User: What surface of the target does this nanobody cover? The target is the molybdopterin synthase sulfur carrier subunit from Glomeromycetes.

Target: MSKEITILYFATARDATNVSSEKISLPSQSMSMSLKDLTDLLKKRHEKLVPVLETSLYAINMEYVECDYQSILVKEGDEVAIIPPVSGG

Starting nanobody: EVQLVESGGGLVKPGGSLRLSCAASGFTLSVYTTAWFRQAPGKEREFVSKIYRSGSTYYADSVKGRFTISRDNAKNSLYLQMNSLRAEDTAVYYCARWELEGYTATLIWGQGTLVTVSS

A model of the two together, with the target as the first chain:
């Protein structure tokens, strides 16, 4: 079995990917990957997601990321939500 | 009442600099992720820069290295320092804050301040 991270796509992120969720395999022999590397992978896999990610927030296991995500690690079994803003007014 | 009021827009020549301010009221700015967006005539509103609750910053590629977002917690204000301005930076600039509930995010906007970059 591959080691996996689950990605949840909300709102315009779901529209850009045409799925509400996706499983991403961790690199071979790694227990984690950086959120930056995950972001780069998702941009390559889903071209339409690129502009959406720019305005989106991340949440890992239901906790919003509150800092620059270059150093944040996600590990096997983590749930990463991509939450673009919806227009409120 | 939650309000964001932008100021500091104006006319500036290419290569010039301008500093935008956003005064926040009705909430403590430093406990939210906040951002600058802009809207050029005839275009959709686009992301410029954000500052996370932690103080970490992020920039759109088109402004990276030229613009600097910052905040002053004592004045409850957000700033955008814009250097090396170009004609394509002409837009109404908006201050914004994310409003979060569960996995739902919305943006609370200011009224905007106009920046014109022209010879």
């Amino acid at each position: 079995m591959s080691k996996e991270i689950t990605i949840l796509y909300f709102a315009t992120a779901r529209d850009a990917t045409n799925v509400s969720s996706e499983k991403i395999s961790l690199p071979s022999q790694s227990m984690s990957m950086s959120l930056k590397d995950l972001t780069d992978l998702l941009k390559k896999r889903h071209e339409k997601l690129v502009p959406v990610l720019e305005t989106s927030l991340y949440a890992i296991n239901m906790e919003y990321v509150e800092c620059d995500y270059q150093s944040i690690l996600v590990k096997e079994g983590d749930e990463v939500a991509i939450i673009p803003p919806v227009s409120g007014g | 009442e939650v309000q964001l009021v932008e100021s500091g827009g104006g006319l500036v020549k290419p290569g010039g600099s301008l500093r935008l301010s956003c005064a926040a009221s009705g909430f403590t700015l430093s406990v939210y992720t906040t951002a600058w967006f802009r809207q050029a005539p005839g275009k959709e509103r686009e992301f410029v820069s954000k500052i996370y609750r932690s103080g970490s910053t992020y920039y759109a590629d088109s402004v990276k290295g030229r613009f600097t977002i910052s905040r002053d917690n004592a004045k409850n204000s957000l700033y955008l320092q814009m250097n090396s301005l170009r004609a394509e930076d002409t837009a109404v600039y908006y201050c914004a804050r994310w409003e979060l509930e569960g996995y739902t995010a919305t943006l609370i906007w200011g009224q905007g301040t106009l920046v014109t970059v022209s010879s």

Model: It covers a largely hydrophobic patch of strands, the neighboring helix, an acidic loop and the proline-rich tail. CDR3 lies across the patch and tail, CDR2 meets the loop, and the framework rests on the helix. Every structure and binding verdict here comes from prediction, not measurement. Numbering runs sequentially along each chain.

User: The first step puts aspartate in place of Ser56, leucine in place of Trp98 and glutamate in place of Leu100. What happens?

Model: Ser56 touches target Cys67 and Asp68, Trp98 and Leu100 share target Leu57, and Leu100 also meets target Tyr64. Predicted affinity decreases, and no reliable pose emerges to show which swap is responsible.

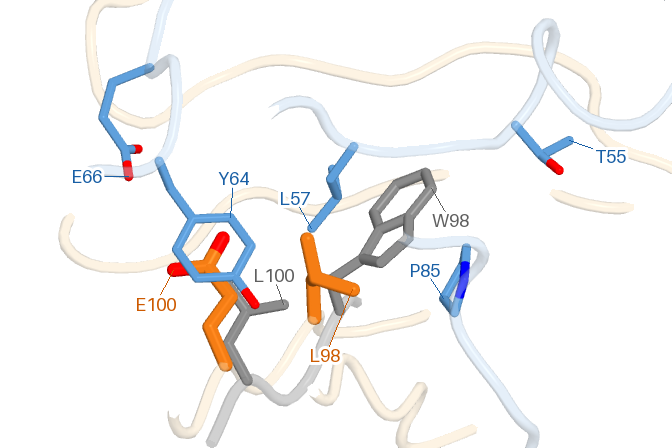
Glutamate in place of Leu100 and leucine in place of Trp98, with old side chains gray, new ones orange and target residues, including Leu57 and Tyr64, blue. Dashes in these pictures mark polar contacts in a single prediction; only those that persist from model to model count as bonds in the text.

User: What about leucine in place of Tyr52, which lies against target Glu66, Cys67 and Asp68?

Model: The swap is computed to be unfavorable. The complex is too uncertain to explain why, and the starting design remains the template, meaning the best so far.

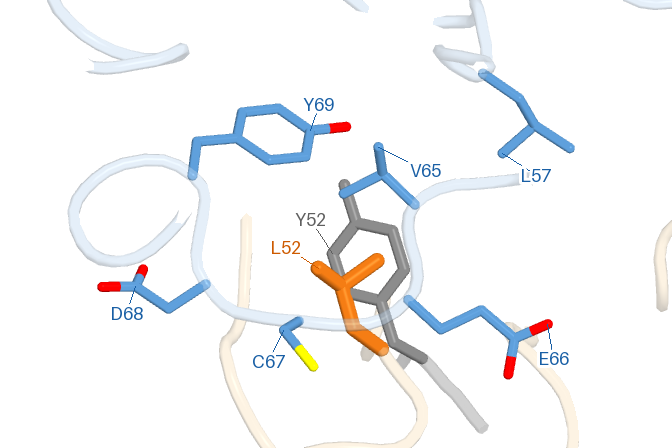
Leucine in place of Tyr52, near target Glu66, Cys67 and Asp68.

User: And tyrosine in place of Trp98, which rests on target Leu57?

Model: Predicted affinity increases greatly, and this becomes the template. Tyr98 keeps that contact, adds target Thr55 and Pro85, and hydrogen-bonds to the Thr55 backbone. Binder Ala105 also gains Pro85. The smaller ring probably fits better while bringing its hydroxyl to a backbone partner.

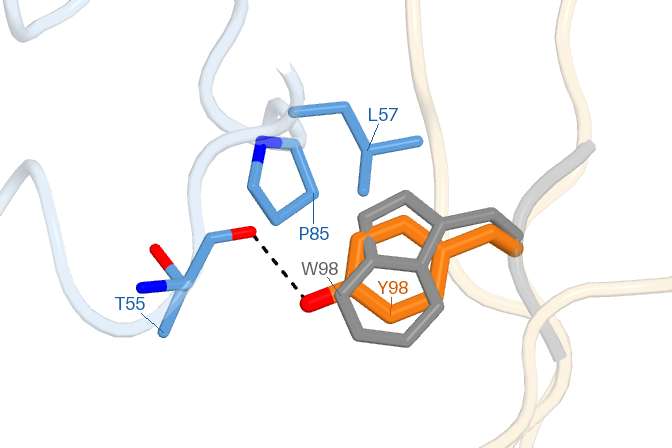
Tyrosine in place of Trp98, with target Thr55, Leu57 and Pro85.

User: Next come phenylalanine in place of both Thr33 and Tyr52, and histidine in place of Arg53.

Model: Thr33 grazes target Leu57, Tyr52 touches target Glu66 and Cys67, and Arg53 forms a salt bridge with Glu66. This step is predicted to diminish binding. Both new phenyl rings reach more of the target, but His53 trades the salt bridge for a hydrogen bond, and binder Ser56 loses its bond to the target Asp68 backbone. The added packing may not offset a disturbed loop.

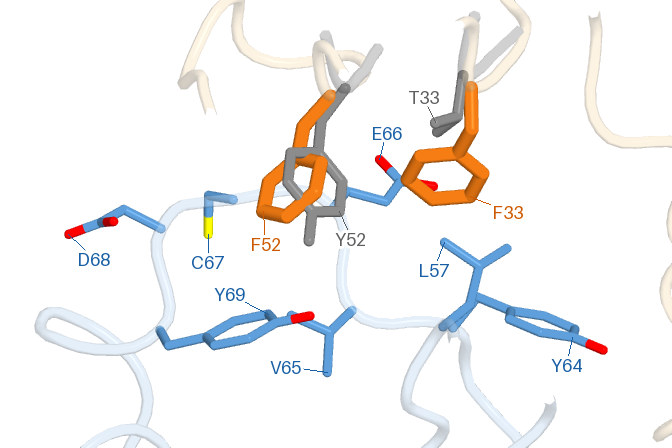
Phenylalanine in place of Tyr52 and Thr33, near target Leu57, Glu66 and Tyr69.

User: How about valine in place of Tyr58, phenylalanine in place of Thr104 and asparagine in place of Ala105?

Model: Tyr58 contacts target Glu54, Thr104 skims target Tyr64 and Ile83, and Ala105 touches target Pro85 and pairs backbones with Val86. Predicted affinity decreases sharply. Phe104 and Asn105 add contacts along the target's tail, while Val58 nearly loses Glu54. Lost aromatic packing or crowding at the tail could be responsible.

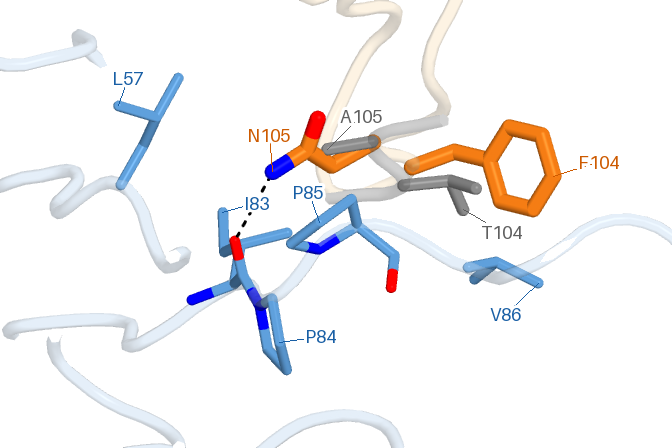
Asparagine in place of Ala105 and phenylalanine in place of Thr104, along target Ile83 to Val86.

User: What does leucine in place of Arg53, the salt-bridge partner of target Glu66, do?

Model: Predicted affinity hardly changes, so the template stays. Leu53 still leans on Glu66, suggesting that the charge pairing contributes little.

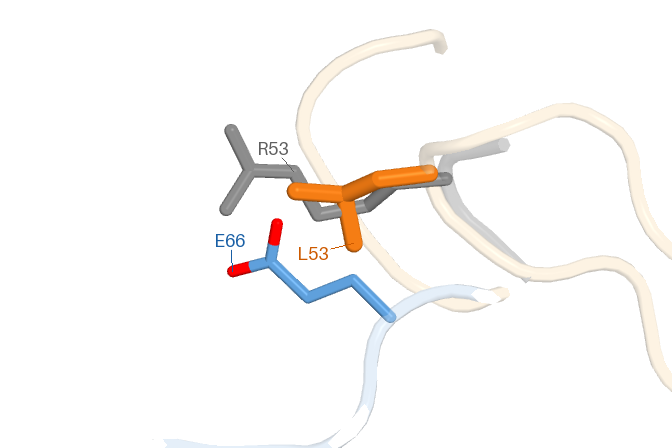
Leucine in place of Arg53, beside target Glu66.

User: And leucine in place of Tyr98, which bonds to target Thr55 and touches Leu57 and Pro85?

Model: That is computed to be strongly unfavorable, with no dependable pose. Leucine has neither ring nor hydroxyl, so hydrophobicity alone seems insufficient here.

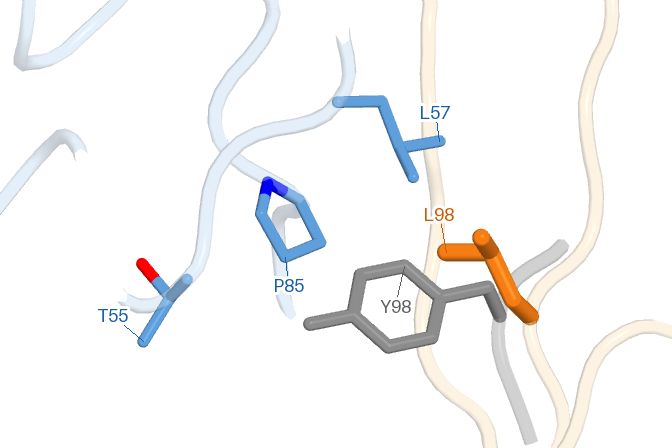
Leucine in place of Tyr98, with target Thr55, Leu57 and Pro85.

User: What if leucine in place of Tyr52 is repeated on the current template, where the ring contacts target Glu66 and Cys67?

Model: This time it is computed to be neutral, and it is not kept. Leu52 touches target Glu66 and Tyr69. Binder Lys50 and Tyr58 gain hydrogen bonds to that loop, while packing on target Cys67 and Val86 is lost. Gains and losses may cancel, and the swap's effect apparently depends on its background.

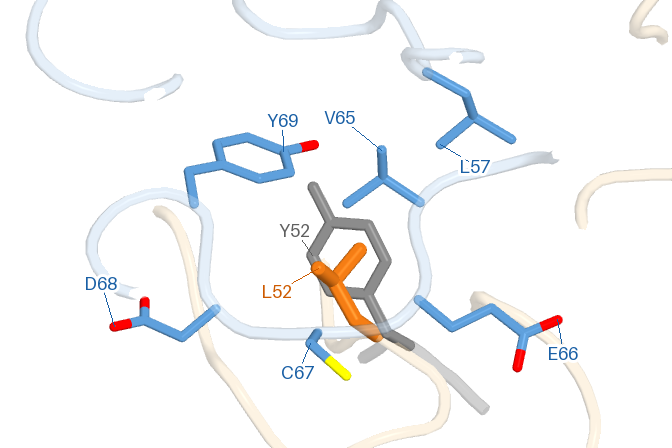
Leucine in place of Tyr52, near target Glu66, Cys67 and Tyr69.

User: Now arginine in place of Thr57, serine in place of Gly102 and leucine in place of Tyr103?

Model: Thr57 has no stable partner, and Gly102's backbone bonds to target Tyr64. Tyr103 covers target Phe10, Met62, Ala81 and Ile83 and bonds to the Met62 backbone. Predicted affinity decreases. Arg57 only brushes target Asp68 and Ser102 keeps the backbone bond, but Leu103 loses Ala81 and the Met62 bond. Poorer coverage of the patch is a plausible cause, though it is not isolated.

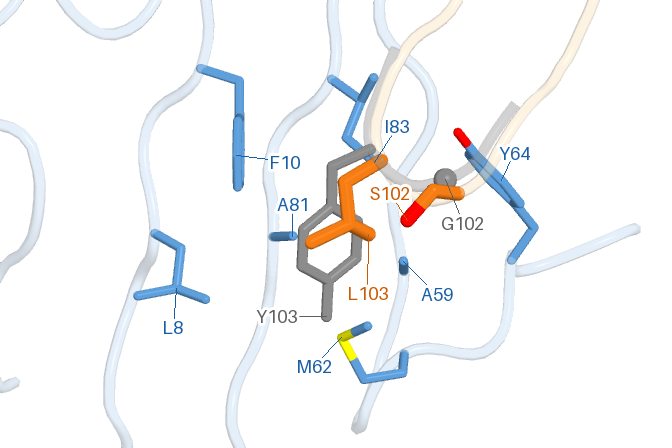
Leucine in place of Tyr103 and serine in place of Gly102, near target Phe10, Met62 and Tyr64.

User: How does histidine in place of Leu107, which sits on target Pro85, fare?

Model: It is predicted to diminish binding greatly. His107 still touches Pro85, so the contacts don't explain the drop. Perhaps the nonpolar proline ring prefers an aliphatic neighbor to a polar imidazole.

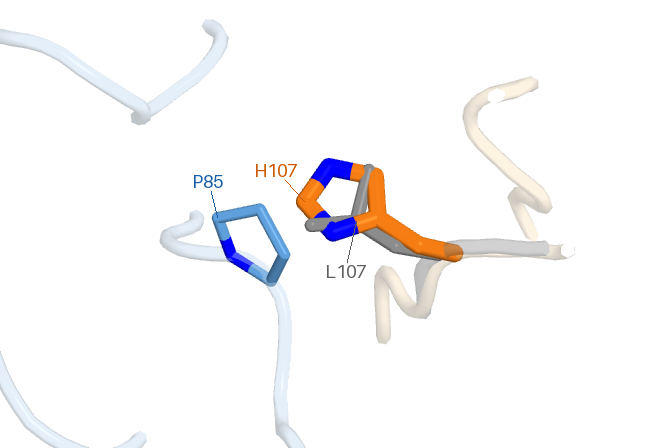
Histidine in place of Leu107, beside target Pro85.

User: Consider tryptophan in place of Arg53, aspartate in place of Ser54 and glutamate in place of Leu100.

Model: Arg53 and Ser54 engage target Glu66, Ser54 also touches Cys67, and Leu100 spans target Leu57 and Tyr64. The combination is computed to be unfavorable. The new residues keep those neighbors, but the salt bridge, one Ser54 hydrogen bond and some packing elsewhere disappear. Negative charges probably suit neither the acidic loop nor the hydrophobic patch.

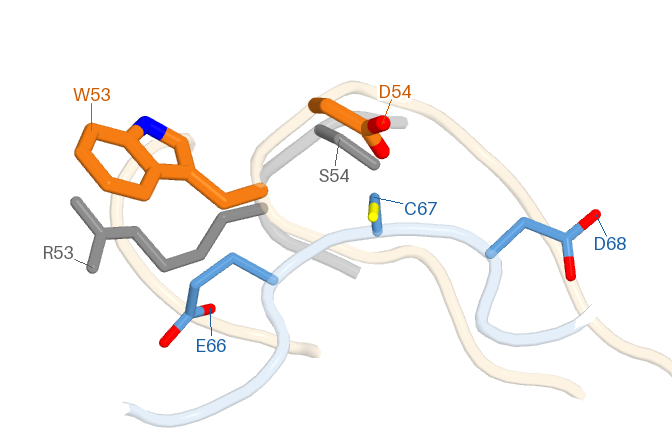
Aspartate in place of Ser54 and tryptophan in place of Arg53, with target Glu66 to Asp68.

User: And histidine in place of Thr57, which makes no lasting contact?

Model: Predicted binding stays level, and the template is unchanged. His57 only grazes target Asp68, so the position looks peripheral.

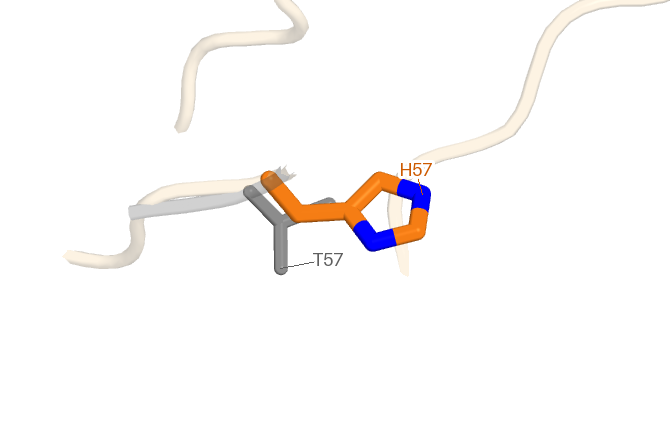
Histidine in place of Thr57, with no target residue near enough to draw.

User: What about tryptophan in place of Tyr52, aspartate in place of Ser54 and proline in place of Tyr103?

Model: Tyr52 and Ser54 hold target Glu66 and Cys67, while Tyr103 covers the patch around target Phe10. Predicted affinity decreases. Trp52 spreads further along the loop, but Asp54 loses the hydrogen bonds to Glu66 and Pro103 retains only Phe10. Either loss could outweigh the larger ring.

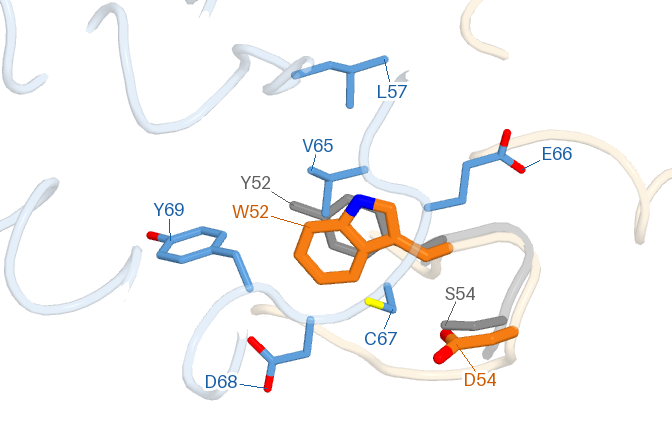
Tryptophan in place of Tyr52 and aspartate in place of Ser54, along target Glu66 to Tyr69.

User: What follows from lysine in place of Arg53, opposite target Glu66?

Model: The swap is computed to be neutral and is left behind. Lysine preserves both packing and salt bridge, as expected of a similarly long, positive side chain.

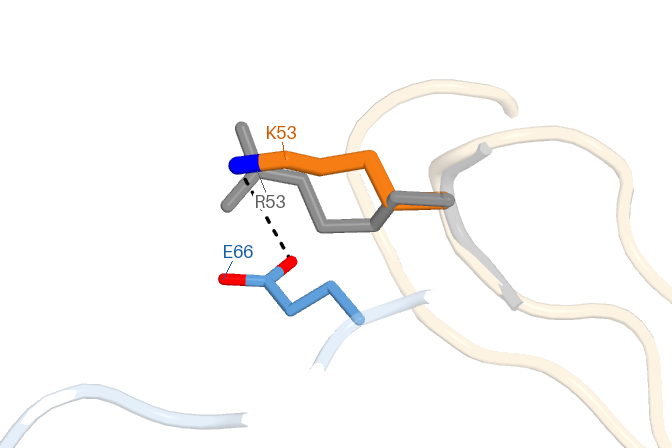
Lysine in place of Arg53, beside target Glu66.

User: Then serine in place of Arg53, arginine in place of Thr57 and tyrosine in place of Gly102?

Model: Arg53 pairs with target Glu66, Thr57 is essentially free, and Gly102 bonds to target Tyr64. Together the swaps are predicted to diminish binding. Ser53 hydrogen-bonds to Glu66 without packing against it, and Arg57 skims target Asp68. Tyr102 loses steady contact as binder Glu101 and Thr104 bond to Tyr64 instead. A rearranged CDR3 or the lost packing may be the cost.

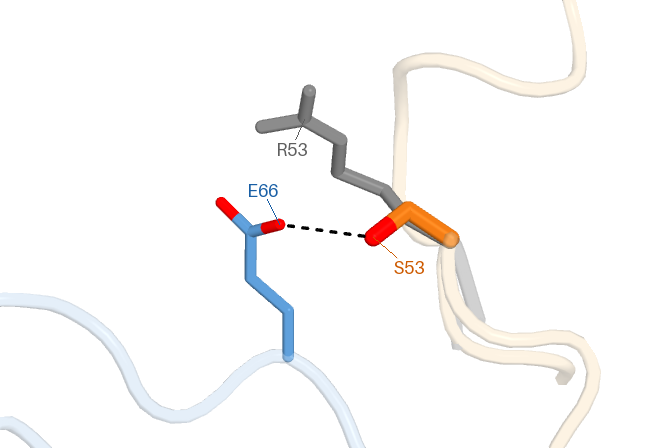
Serine in place of Arg53, beside target Glu66.

User: How about tryptophan in place of Tyr52, arginine in place of Ser54 and threonine in place of Ser56?

Model: All three originals touch target Cys67, and the serines bond to the target backbone at Glu66 and Asp68. This step is computed to be unfavorable. Trp52 adds target Tyr69, but Arg54 and Thr56 leave Cys67, and one bond to Glu66 goes. Small serines may nestle against this loop more easily.

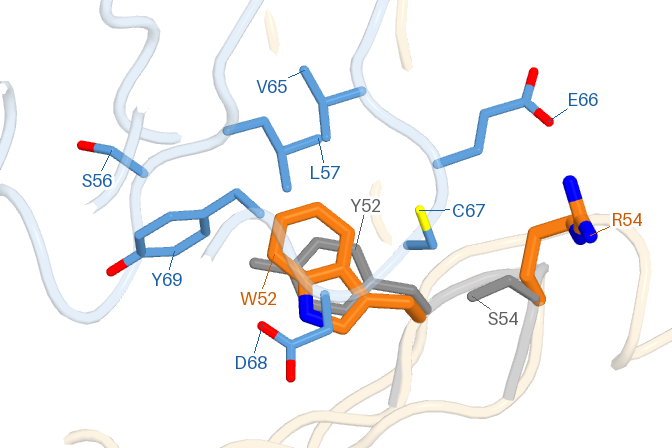
Tryptophan in place of Tyr52 and arginine in place of Ser54, along target Glu66 to Tyr69.

User: And valine in place of Tyr52, arginine in place of Ser54 and lysine in place of Tyr103?

Model: Tyr52 and Ser54 meet target Glu66 and Cys67, and Tyr103 lies on the hydrophobic patch. Predicted affinity decreases steeply, leaving no trustworthy pose. Disturbing the loop while putting a charge on the patch may undermine both sites.

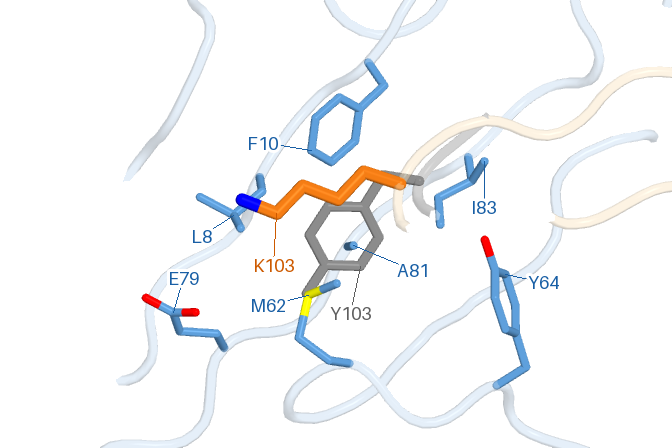
Lysine in place of Tyr103, near target Phe10, Met62 and Ile83.

User: What about serine in place of Val31, with leucine in place of both Tyr52 and Arg53?

Model: Val31 has no regular contact, Tyr52 touches target Glu66 and Cys67, and Arg53 pairs with Glu66. The step is predicted to boost binding, and all three swaps enter the template. Both leucines lie against Glu66, Leu52 reaches target Tyr69, and Ser31 stays free. Binder Lys50 now hydrogen-bonds to Tyr69, and binder Tyr58 to target Asp68 and the Tyr69 backbone. Each leucine alone is neutral on the same template, so the gain may come from their combination or indirectly from Ser31; the contacts don't settle it.

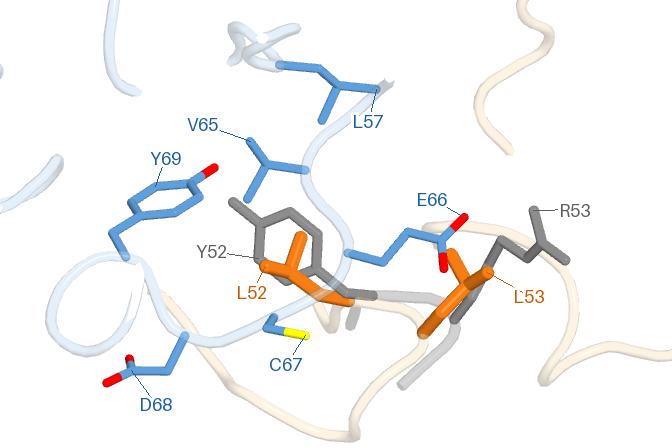
Leucine in place of Tyr52 and Arg53, near target Glu66 and Tyr69.

User: Next are alanine in place of Leu100, glycine in place of Tyr103 and arginine in place of Leu107.

Model: Leu100 contacts target Leu57 and Tyr64, Tyr103 covers the patch around target Phe10, and Leu107 rests on target Pro85. The set is computed to be highly unfavorable, and no credible complex is modelled. Stripping away so much hydrophobic surface probably undoes CDR3's grip.

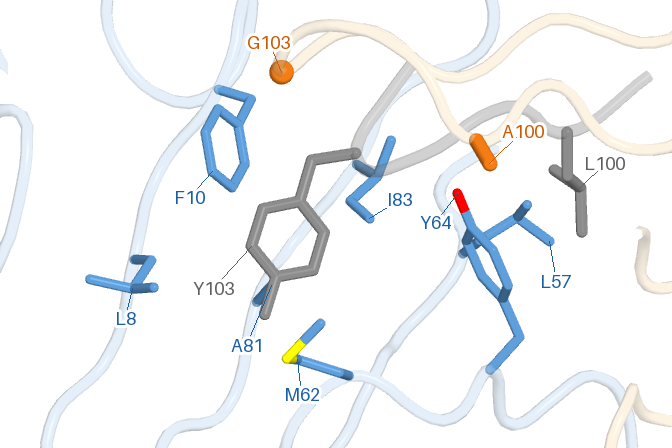
Glycine in place of Tyr103 and alanine in place of Leu100, near target Phe10, Leu57 and Tyr64.

User: Which design comes out best overall?

Model: The one with serine in place of Val31, leucine in place of Tyr52 and Arg53, and tyrosine in place of Trp98. Its predicted affinity is far above the starting design's, and its interface is modelled with confidence.

Final sequence: EVQLVESGGGLVKPGGSLRLSCAASGFTLSSYTTAWFRQAPGKEREFVSKILLSGSTYYADSVKGRFTISRDNAKNSLYLQMNSLRAEDTAVYYCARYELEGYTATLIWGQGTLVTVSS

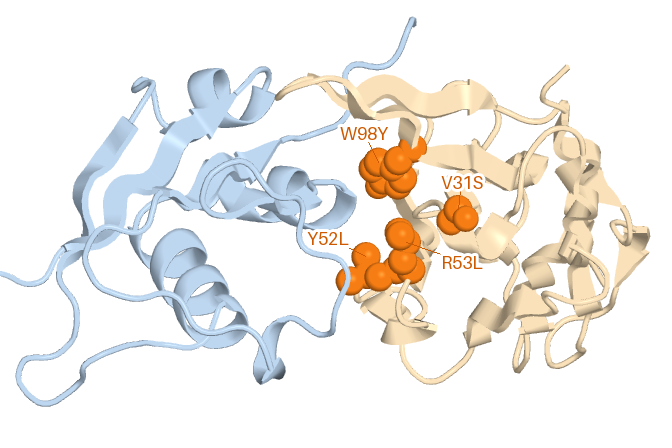
The whole final complex, with the target pale blue, the binder pale orange and side chains that differ from the start as orange spheres.

User: So what does this target want from a binder?

Model: The predictions favor a CDR3 that covers the hydrophobic patch and tail. Single swaps give the clearest support to Tyr98, which packs among target Thr55, Leu57 and Pro85 while bonding to the backbone, and to nonpolar Leu107 on Pro85. Combined swaps suggest keeping hydrophobic Leu100 on target Leu57 and Tyr64, and aromatic Tyr103 over target Phe10, Met62, Ala81 and Ile83. They also lean toward small residues at binder positions 102 and 105, whose backbones bond to the target.

Along the acidic loop, the predictions favor small hydrogen-bonding serines at binder positions 54 and 56. Leucines at 52 and 53 do well alongside Ser31 and Tyr98, and a salt bridge to target Glu66 appears optional. The designs to avoid, by these predictions, shrink the CDR3 anchors at the cost of their packing, put charges on them, or add acidic residues facing the loop. Extra bulk that merely touches more of the target brings no predicted reward.